# Design review: a minibinder for a universal stress protein

The target was a universal stress protein family member from unclassified Halobacteriales.

Target sequence: MRVIVGVNGSESAMAALDAAVERARTADDDLTVAVYGGPNPVDVVETQVRDRLSTLEIDVSVERLEGHPGGLLVERAEQGEFDRIVLAGGTRSPLGKIQFDSTVEFVLMNAQTAVTLIR

Starting binder sequence: SNNSWGKPGMVQVPGKDGGSVEKDFFLELLSQVESETMLKIVLNIAKKAVKAILFEDVSDEKQEKMKEIVEQFENGEITAEEYVEKLKEVLQ

Co-folded model of the target and the binder:
Amino acid sequence: MRVIVGVNGSESAMAALDAAVERARTADDDLTVAVYGGPNPVDVVETQVRDRLSTLEIDVSVERLEGHPGGLLVERAEQGEFDRIVLAGGTRSPLGKIQFDSTVEFVLMNAQTAVTLIR
Amino acid sequence: SNNSWGKPGMVQVPGKDGGSVEKDFFLELLSQVESETMLKIVLNIAKKAVKAILFEDVSDEKQEKMKEIVEQFENGEITAEEYVEKLKEVLQ
């Protein structure tokens, strides 16, 4: 399967990266990691991801998204013929409502590619 | 197979060419349609799920009813509020 995982460097995004890597080992996925800025600048996120992948000893493509992350993820997934977008998201607020950040909202509104949310 | 994403704490959303969505997750989204953004999310999921992919734990009869409701909305025959309420009724 061709899989693209979006990572903004948050703790939940790093958990999503770990899940995508674990599946890629088990299912022999073609995994691409798309890094983008969030709480941390995108260059910090990229360093964090590359260090993590080096520790995991997996050969994956890492790409930096410089621009609107949701739009670039949707476009990249379509153009690269990816089978699945993976993102952290869909946790519940203290009030019990499902939460999506703006990147996840955009992807869910606009993607024609299947999505896995890591809650 | 693409179904190895079914671990606890993971949510699936269909694409145009494959995937599925759990009934309970979709029903939960329907209960939260308070904004145009959430409505667009629900519409995008339902369109893909009923055209190419089955809802998990939803009978074939109910999925055909959902397909009719999606078509009615896309054709301008029902309002957004009617669309949300009709889908809730089918899935309950």

All structures and binding outcomes here were computed predictions, not measurements.

## 1. Met10→Tyr

Binder Met10, in the loop before the strand, rested against target Ile118. With tyrosine there, predicted binding was weaker, and the starting design remained the baseline. Tyr10 still met Ile118, but neighboring binder Val11 lost its packing against target Arg119, suggesting that the stiffer ring disturbed the adjoining strand.

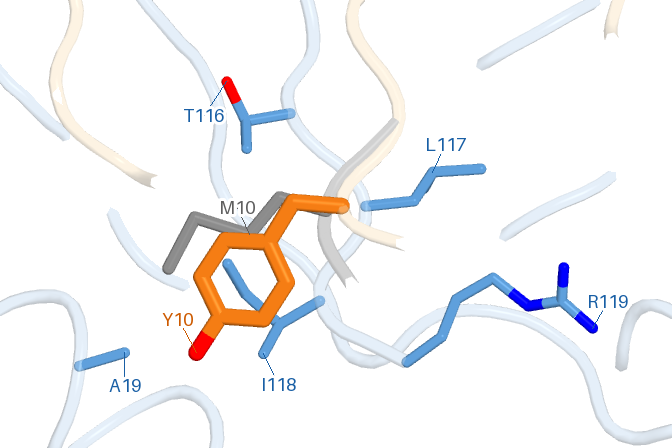
Met10→Tyr near target Thr116, Ile118 and Arg119, with the old side chain gray, the new one orange and target residues blue. Dashes in these pictures mark polar contacts in a single prediction; the text follows the consensus of the predictions, so the two can differ.

## 2. Leu29→Ile

Leu29, in the binder's first helix, packed against target Phe100. Exchanging it for its isomer weakened predicted binding. Ile29 lost that contact and only grazed target Ile98, while binder Trp5 parted from target Ala20. Isoleucine branches closer to the backbone, which probably put its bulk in the wrong place to meet the ring.

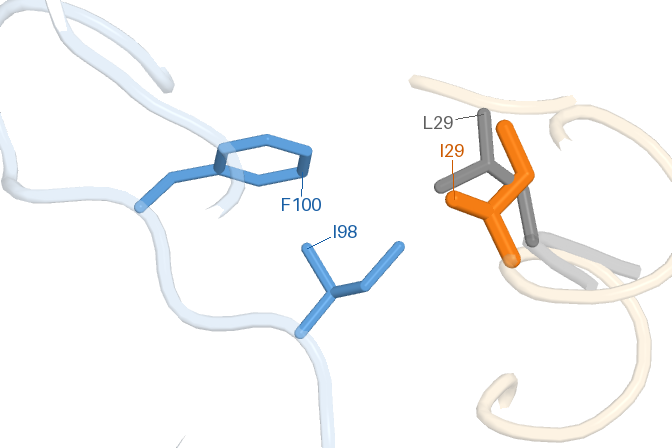
Leu29→Ile beside target Ile98 and Phe100.

## 3. Val11→Leu/Phe25→Asp/Lys48→Arg

On the binder's strand, Val11 shared a backbone hydrogen bond with target Leu117 and touched Arg119. In its helices, Phe25 covered target Ile98, and Lys48 hydrogen-bonded to the backbone of target Ala111.

Predicted binding was weaker than the baseline's. Leu11 and Arg48 preserved the old contacts, with Leu11 adding packing on Leu117, but Asp25 left Ile98, and binder Asn44 lost its hydrogen bond to target Met109. Putting a charge in place of a hydrophobic contact was the likeliest cost, though that edit was not isolated.

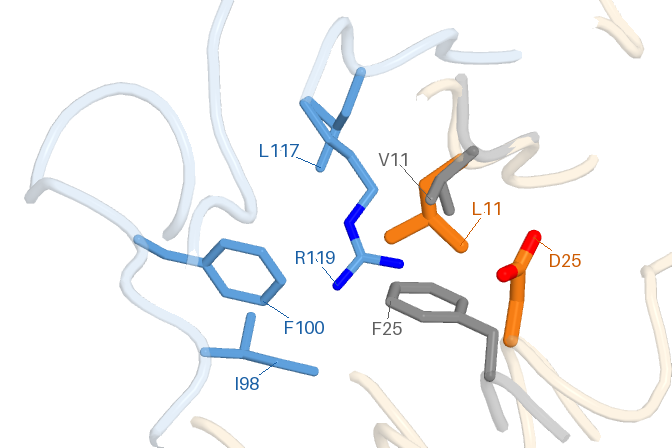
Val11→Leu/Phe25→Asp with target Ile98, Phe100, Leu117 and Arg119.

## 4. Leu29→Val

This variant shortened binder Leu29, the partner of target Phe100. The result was weaker predicted binding. Val29 only brushed target Ile98 and Phe100, although binder Phe25 now reached Phe100. As with isoleucine, early branching seemed a poor substitute for leucine's reach and its preference for helices.

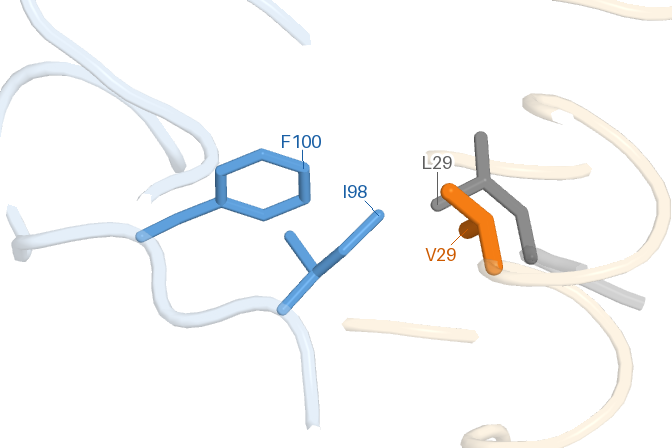
Leu29→Val beside target Ile98 and Phe100.

## 5. Lys7→Tyr/Val13→Trp/Gly18→Trp

Binder strand residue Val13 packed against target Leu108 and Val115 and paired with the Val115 backbone. In the binder's loops, Lys7 and Gly18 lightly touched target Glu22 and Ala114, respectively.

Together these edits gave weaker predicted binding. The binder shifted, bringing Trp13 to target Ala19, Arg23 and Ile118, while Tyr7 made only glancing contacts. Trp18 settled against target Val3, Arg23, Arg84, Val86 and Thr116, the patch used by binder Trp5, which lost part of its packing. Tryptophan may have been too large for position 13, or Trp18 may have competed with Trp5.

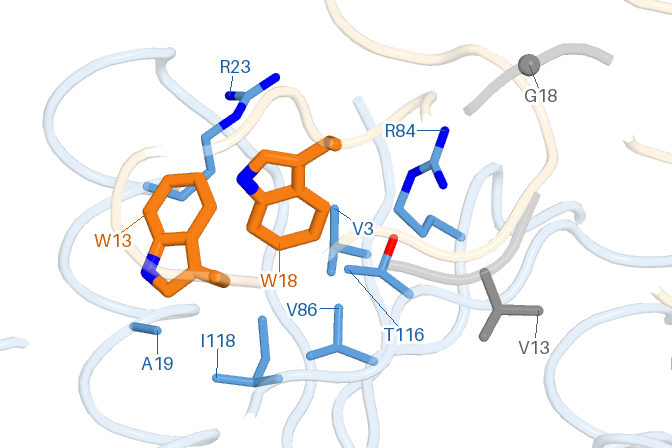
Val13→Trp/Gly18→Trp near target Val3, Ala19, Arg23, Val86 and Ile118, with the old binder laid onto the new pose.

## 6. Met10→Tyr/Val11→Ile/Val13→Ile

In and beside the binder's strand, Met10 touched target Ile118, Val11 met target Leu117 and Arg119, and Val13 met target Leu108 and Val115. Predicted binding was stronger, and all three edits entered the baseline.

Tyr10 added packing on target Thr116, and Ile11 on target Gly90 and Leu117, while Ile13 kept valine's partners. The strand stayed paired, although binder Gly9 lost its backbone pairing with target Arg119. Isoleucine suits strands as valine does, and its extra carbon plausibly improved the fit. Since Tyr10 alone had been unfavorable, the gain probably required one or both isoleucines.

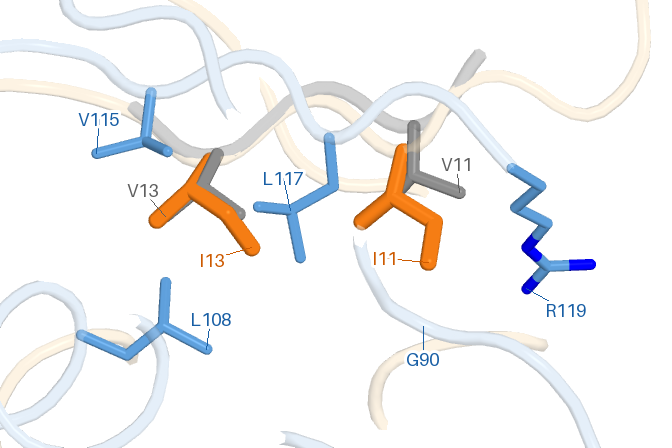
Val11→Ile/Val13→Ile against target Gly90, Leu108, Val115, Leu117 and Arg119.

## 7. Trp5→Lys/Gln12→Phe

Binder loop residue Trp5 nestled among target Val3, Ala20, Arg23, Arg84, Val86 and Thr116. On the binder's strand, Gln12 hydrogen-bonded to Arg84 and Thr116.

Against the new baseline, predicted binding was weaker. Lys5 found no lasting contact, and Phe12 lay against target Arg84 and Ala114 without glutamine's hydrogen bonds. A positive charge seemed ill suited to a hydrophobic patch bordered by arginines, but either edit could have contributed.

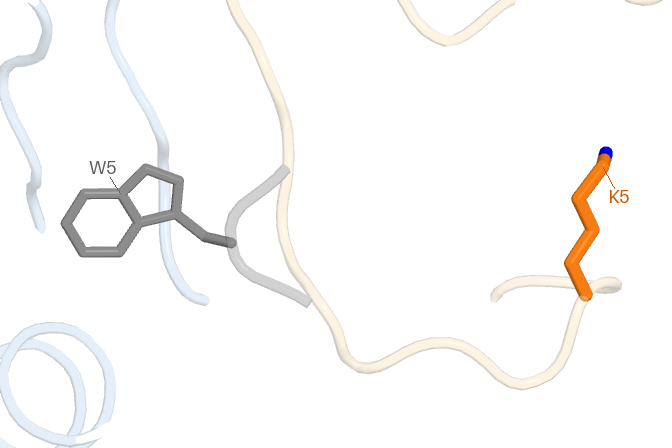
Trp5→Lys, with the old binder laid onto the new pose and no target residue close enough to draw.

## 8. Glu28→Arg

Glu28, in the binder's first helix, formed a salt bridge with target Arg92 and touched Ile98. Reversing its charge made predicted binding weaker. Arg28 packed against the same residues but placed positive charge beside Arg92, probably turning attraction into repulsion. The salt bridge from binder Lys16 to target Glu78 also disappeared.

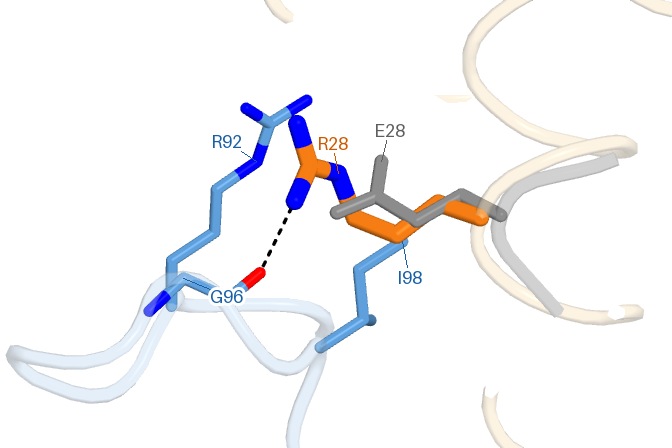
Glu28→Arg with target Arg92, Gly96 and Ile98.

## 9. Trp5→Leu/Gly9→Phe

In the binder's opening loop, Trp5 filled the patch around target Val3 and Val86, and the Gly9 backbone hydrogen-bonded to target Arg119. Predicted binding became far weaker.

Phe9 packed against Arg119 and paired with its backbone, but Leu5 had no stable hold on the target. The vacated patch suggested that hydrophobicity alone was insufficient at position 5, although losing glycine's flexibility could also have displaced the loop.

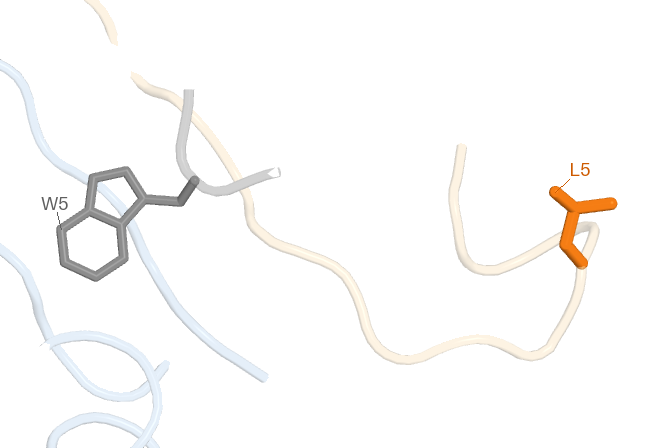
Trp5→Leu, with the old binder laid onto the new pose and no target residue near enough to show.

## 10. Phe25→Glu

Here the sole edit replaced binder Phe25, which lay against target Ile98. This variant had far weaker predicted binding. It could not be placed reliably on the target, so its contacts were unknown. The baseline structure suggested that a carboxylate could not replace the ring's nonpolar cover over Ile98.

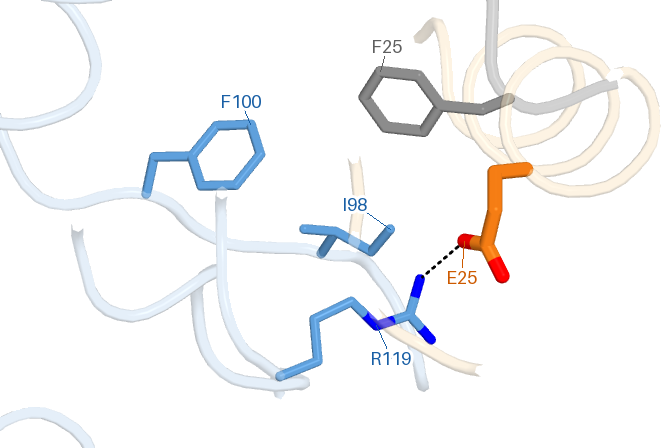
Phe25→Glu with target Ile98, Phe100 and Arg119.

## 11. Asn2→Asp/Phe25→Ser/Leu29→Met

Binder Asn2, near the chain's start, had no settled partner, whereas Phe25 and Leu29 met target Ile98 and Phe100, respectively. The combination left predicted binding far weaker.

Asp2 skimmed target Met1 and Arg84, Ser25 made no lasting contact, and Met29 scarcely reached Phe100. Binder Ile41 also lost Phe100. A new salt bridge from binder Glu28 to target Arg119 apparently could not offset the lost hydrophobic packing.

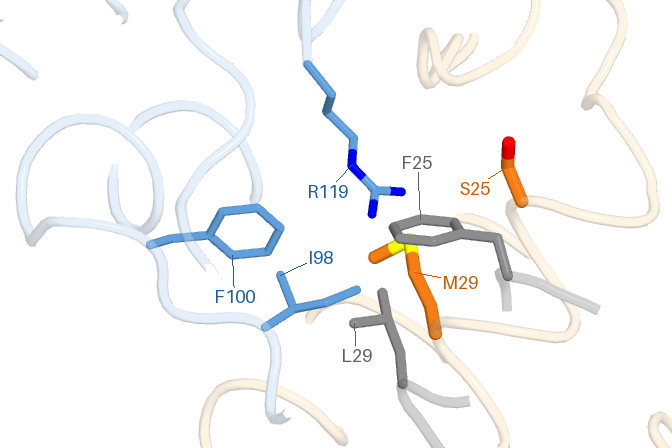
Phe25→Ser/Leu29→Met near target Ile98, Phe100 and Arg119.

## 12. Asn2→Met/Phe25→Pro/Gln32→Ile

Gln32, in the binder's first helix, packed against target Lys97 and Ile98 and hydrogen-bonded to the Ile98 backbone. Binder Phe25 also touched Ile98, while Asn2 lacked a steady partner.

Far weaker binding was predicted, and no dependable bound arrangement emerged. On chemical grounds, proline could have distorted the helix, and isoleucine could not supply glutamine's side-chain hydrogen bond. The edits' separate effects remained unknown.

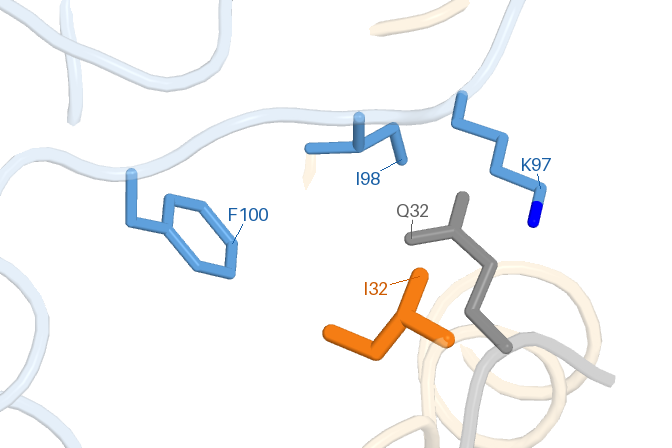
Gln32→Ile near target Lys97, Ile98 and Phe100, with the variant laid onto the earlier design's pose.

## 13. Ile13→Val/Gly15→Glu/Met38→Tyr

Binder Ile13 met target Leu108 and Val115, and Gly15, in the following loop, brushed target Gln112, Thr113 and Ala114. Met38, in the binder's second helix, touched target Phe100. Predicted binding came out far weaker.

The binder moved, leaving Val13 and Glu15 without stable contacts, while Tyr38 kept Phe100 and hydrogen-bonded to the backbone of target Ile98. Valine had fitted position 13 in the starting design, so crowding by Glu15 or Tyr38 seemed a likelier cause of the shift.

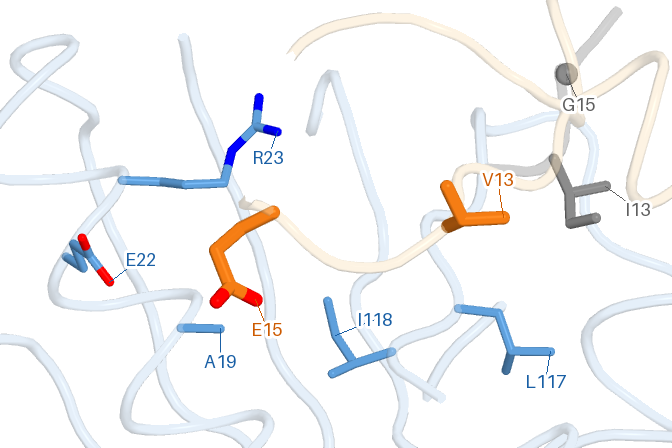
Ile13→Val/Gly15→Glu near target Ala19, Glu22, Arg23, Leu117 and Ile118, with the old binder laid onto the new pose.

## 14. Ile53→Lys

Ile53 sat in a binder loop with no persistent target contact. Lysine made predicted binding stronger and was carried into the baseline. Lys53 did not engage the target either, though binder Lys48 gained packing on target Gln112. That indirect change did not clearly explain the result.

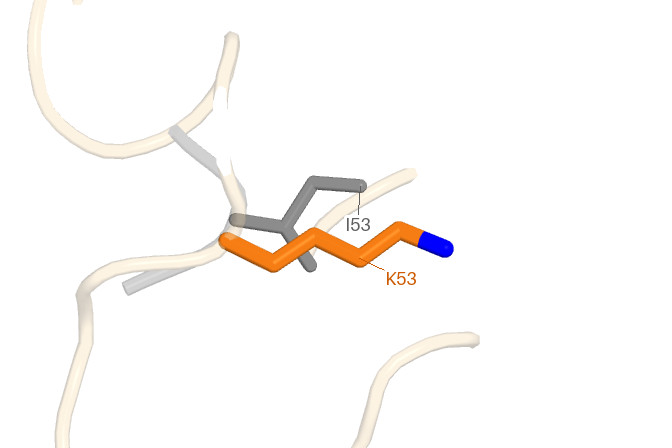
Ile53→Lys, with no target residue close enough to draw.

## 15. Ile13→Ala/Phe25→Asn/Leu29→Thr

These edits shrank binder Ile13, which touched target Leu108 and Val115, and binder Phe25 and Leu29, which covered target Ile98 and Phe100. Relative to the updated baseline, predicted binding was far weaker.

Ala13 retained only the backbone bond to Val115, Asn25 disengaged, and Thr29 merely grazed Ile98. Stripping nonpolar surface from both strand and helix probably outweighed gains elsewhere, such as binder Ile11 reaching Phe100.

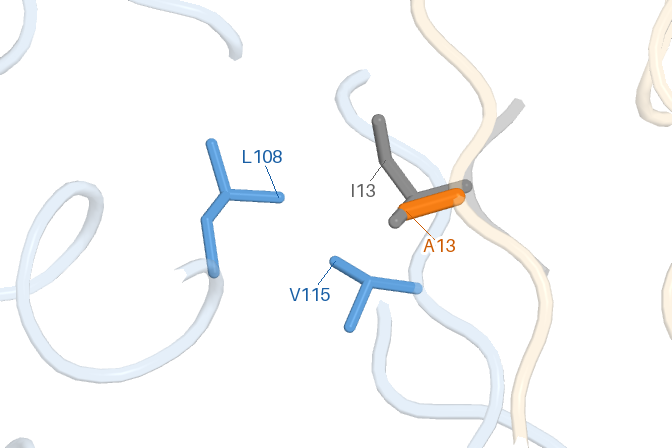
Ile13→Ala beside target Leu108 and Val115.

## 16. Lys16→Ser

Binder loop residue Lys16 leaned on target Gln112 and paired with its backbone. Predicted binding was essentially unchanged, and the baseline kept lysine. Ser16 preserved the pairing and traded the packing for a side-chain hydrogen bond to the Gln112 backbone, apparently an even exchange.

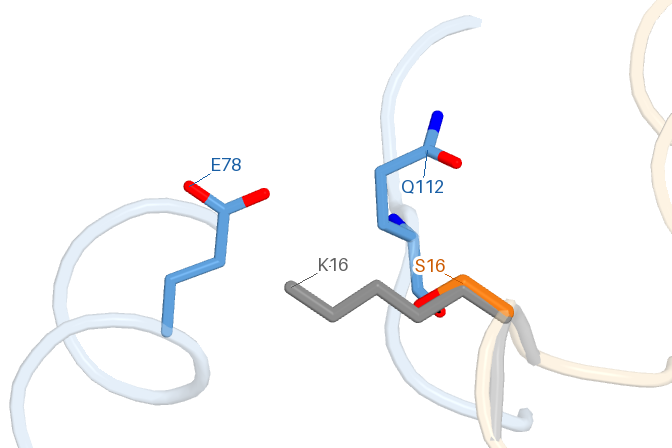
Lys16→Ser with target Glu78 and Gln112.

## 17. Trp5→Phe/Lys48→Asn

Binder Trp5 occupied the patch around target Val3 and Val86, also reaching Ile118 in this baseline. Binder Lys48 hydrogen-bonded to the backbone of target Ala111 and touched Gln112. The pair of edits strengthened predicted binding, and both were kept.

Phe5 retained tryptophan's partners except Ile118, and Asn48 kept the Ala111 bond without the Gln112 packing. The smaller ring may have fitted more easily, or the shorter polar side chain may have cost less to immobilize, but the contacts did not establish which edit helped.

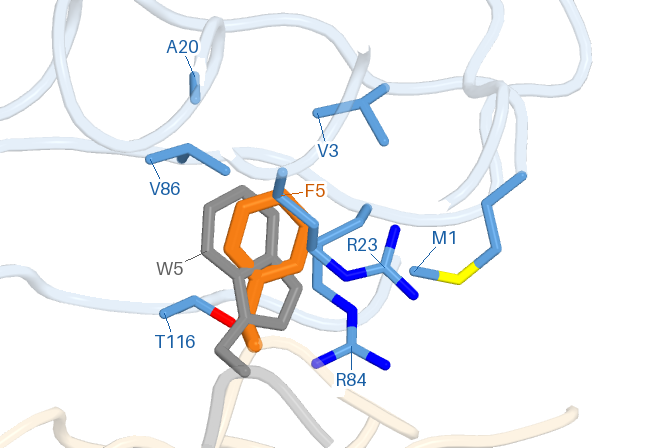
Trp5→Phe among target Val3, Ala20, Arg23, Arg84, Val86 and Thr116.

## The final design and what the target favored

The best design carried Trp5→Phe/Met10→Tyr/Val11→Ile/Val13→Ile/Lys48→Asn/Ile53→Lys. Its predicted binding was far stronger than the starting design's, and its interface was modeled with confidence.

Final binder sequence: SNNSFGKPGYIQIPGKDGGSVEKDFFLELLSQVESETMLKIVLNIAKNAVKAKLFEDVSDEKQEKMKEIVEQFENGEITAEEYVEKLKEVLQ

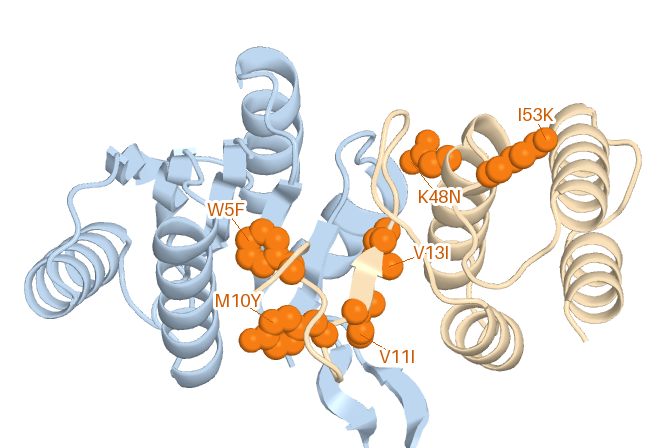
The final complex, with the target pale blue, the binder pale orange and side chains that differ from the start as orange spheres.

The predictions favored an aromatic residue at binder position 5, seated among target Val3, Ala20, Val86 and the bordering arginines. They also favored a strand paired with target Val115 and Leu117, carrying isoleucines at binder positions 11 and 13 around a hydrogen-bonding Gln12. Binder Tyr10 was favored only alongside those isoleucines.

In the binder's first helix, the preferred arrangement put Phe25 on target Ile98, Leu29 on target Phe100 and an acidic residue at 28 opposite target Arg92. Binder Gln32, Met38, Ile41 and Asn44 also carried interface contacts, but none was tested alone. Binder position 48 reached the target backbone with any of the hydrogen-bond donors tried, position 16 tolerated serine, and Lys53 was favored for unclear reasons.

The predictions argued against variants with polar residues or proline at binder position 25, β-branched residues at 29, a positive charge at 28, nonaromatic residues at 5, or very large or very small side chains at 13. Of these warnings, those against Glu25, Arg28, Ile29 and Val29 were the firmest, because each came from a single edit.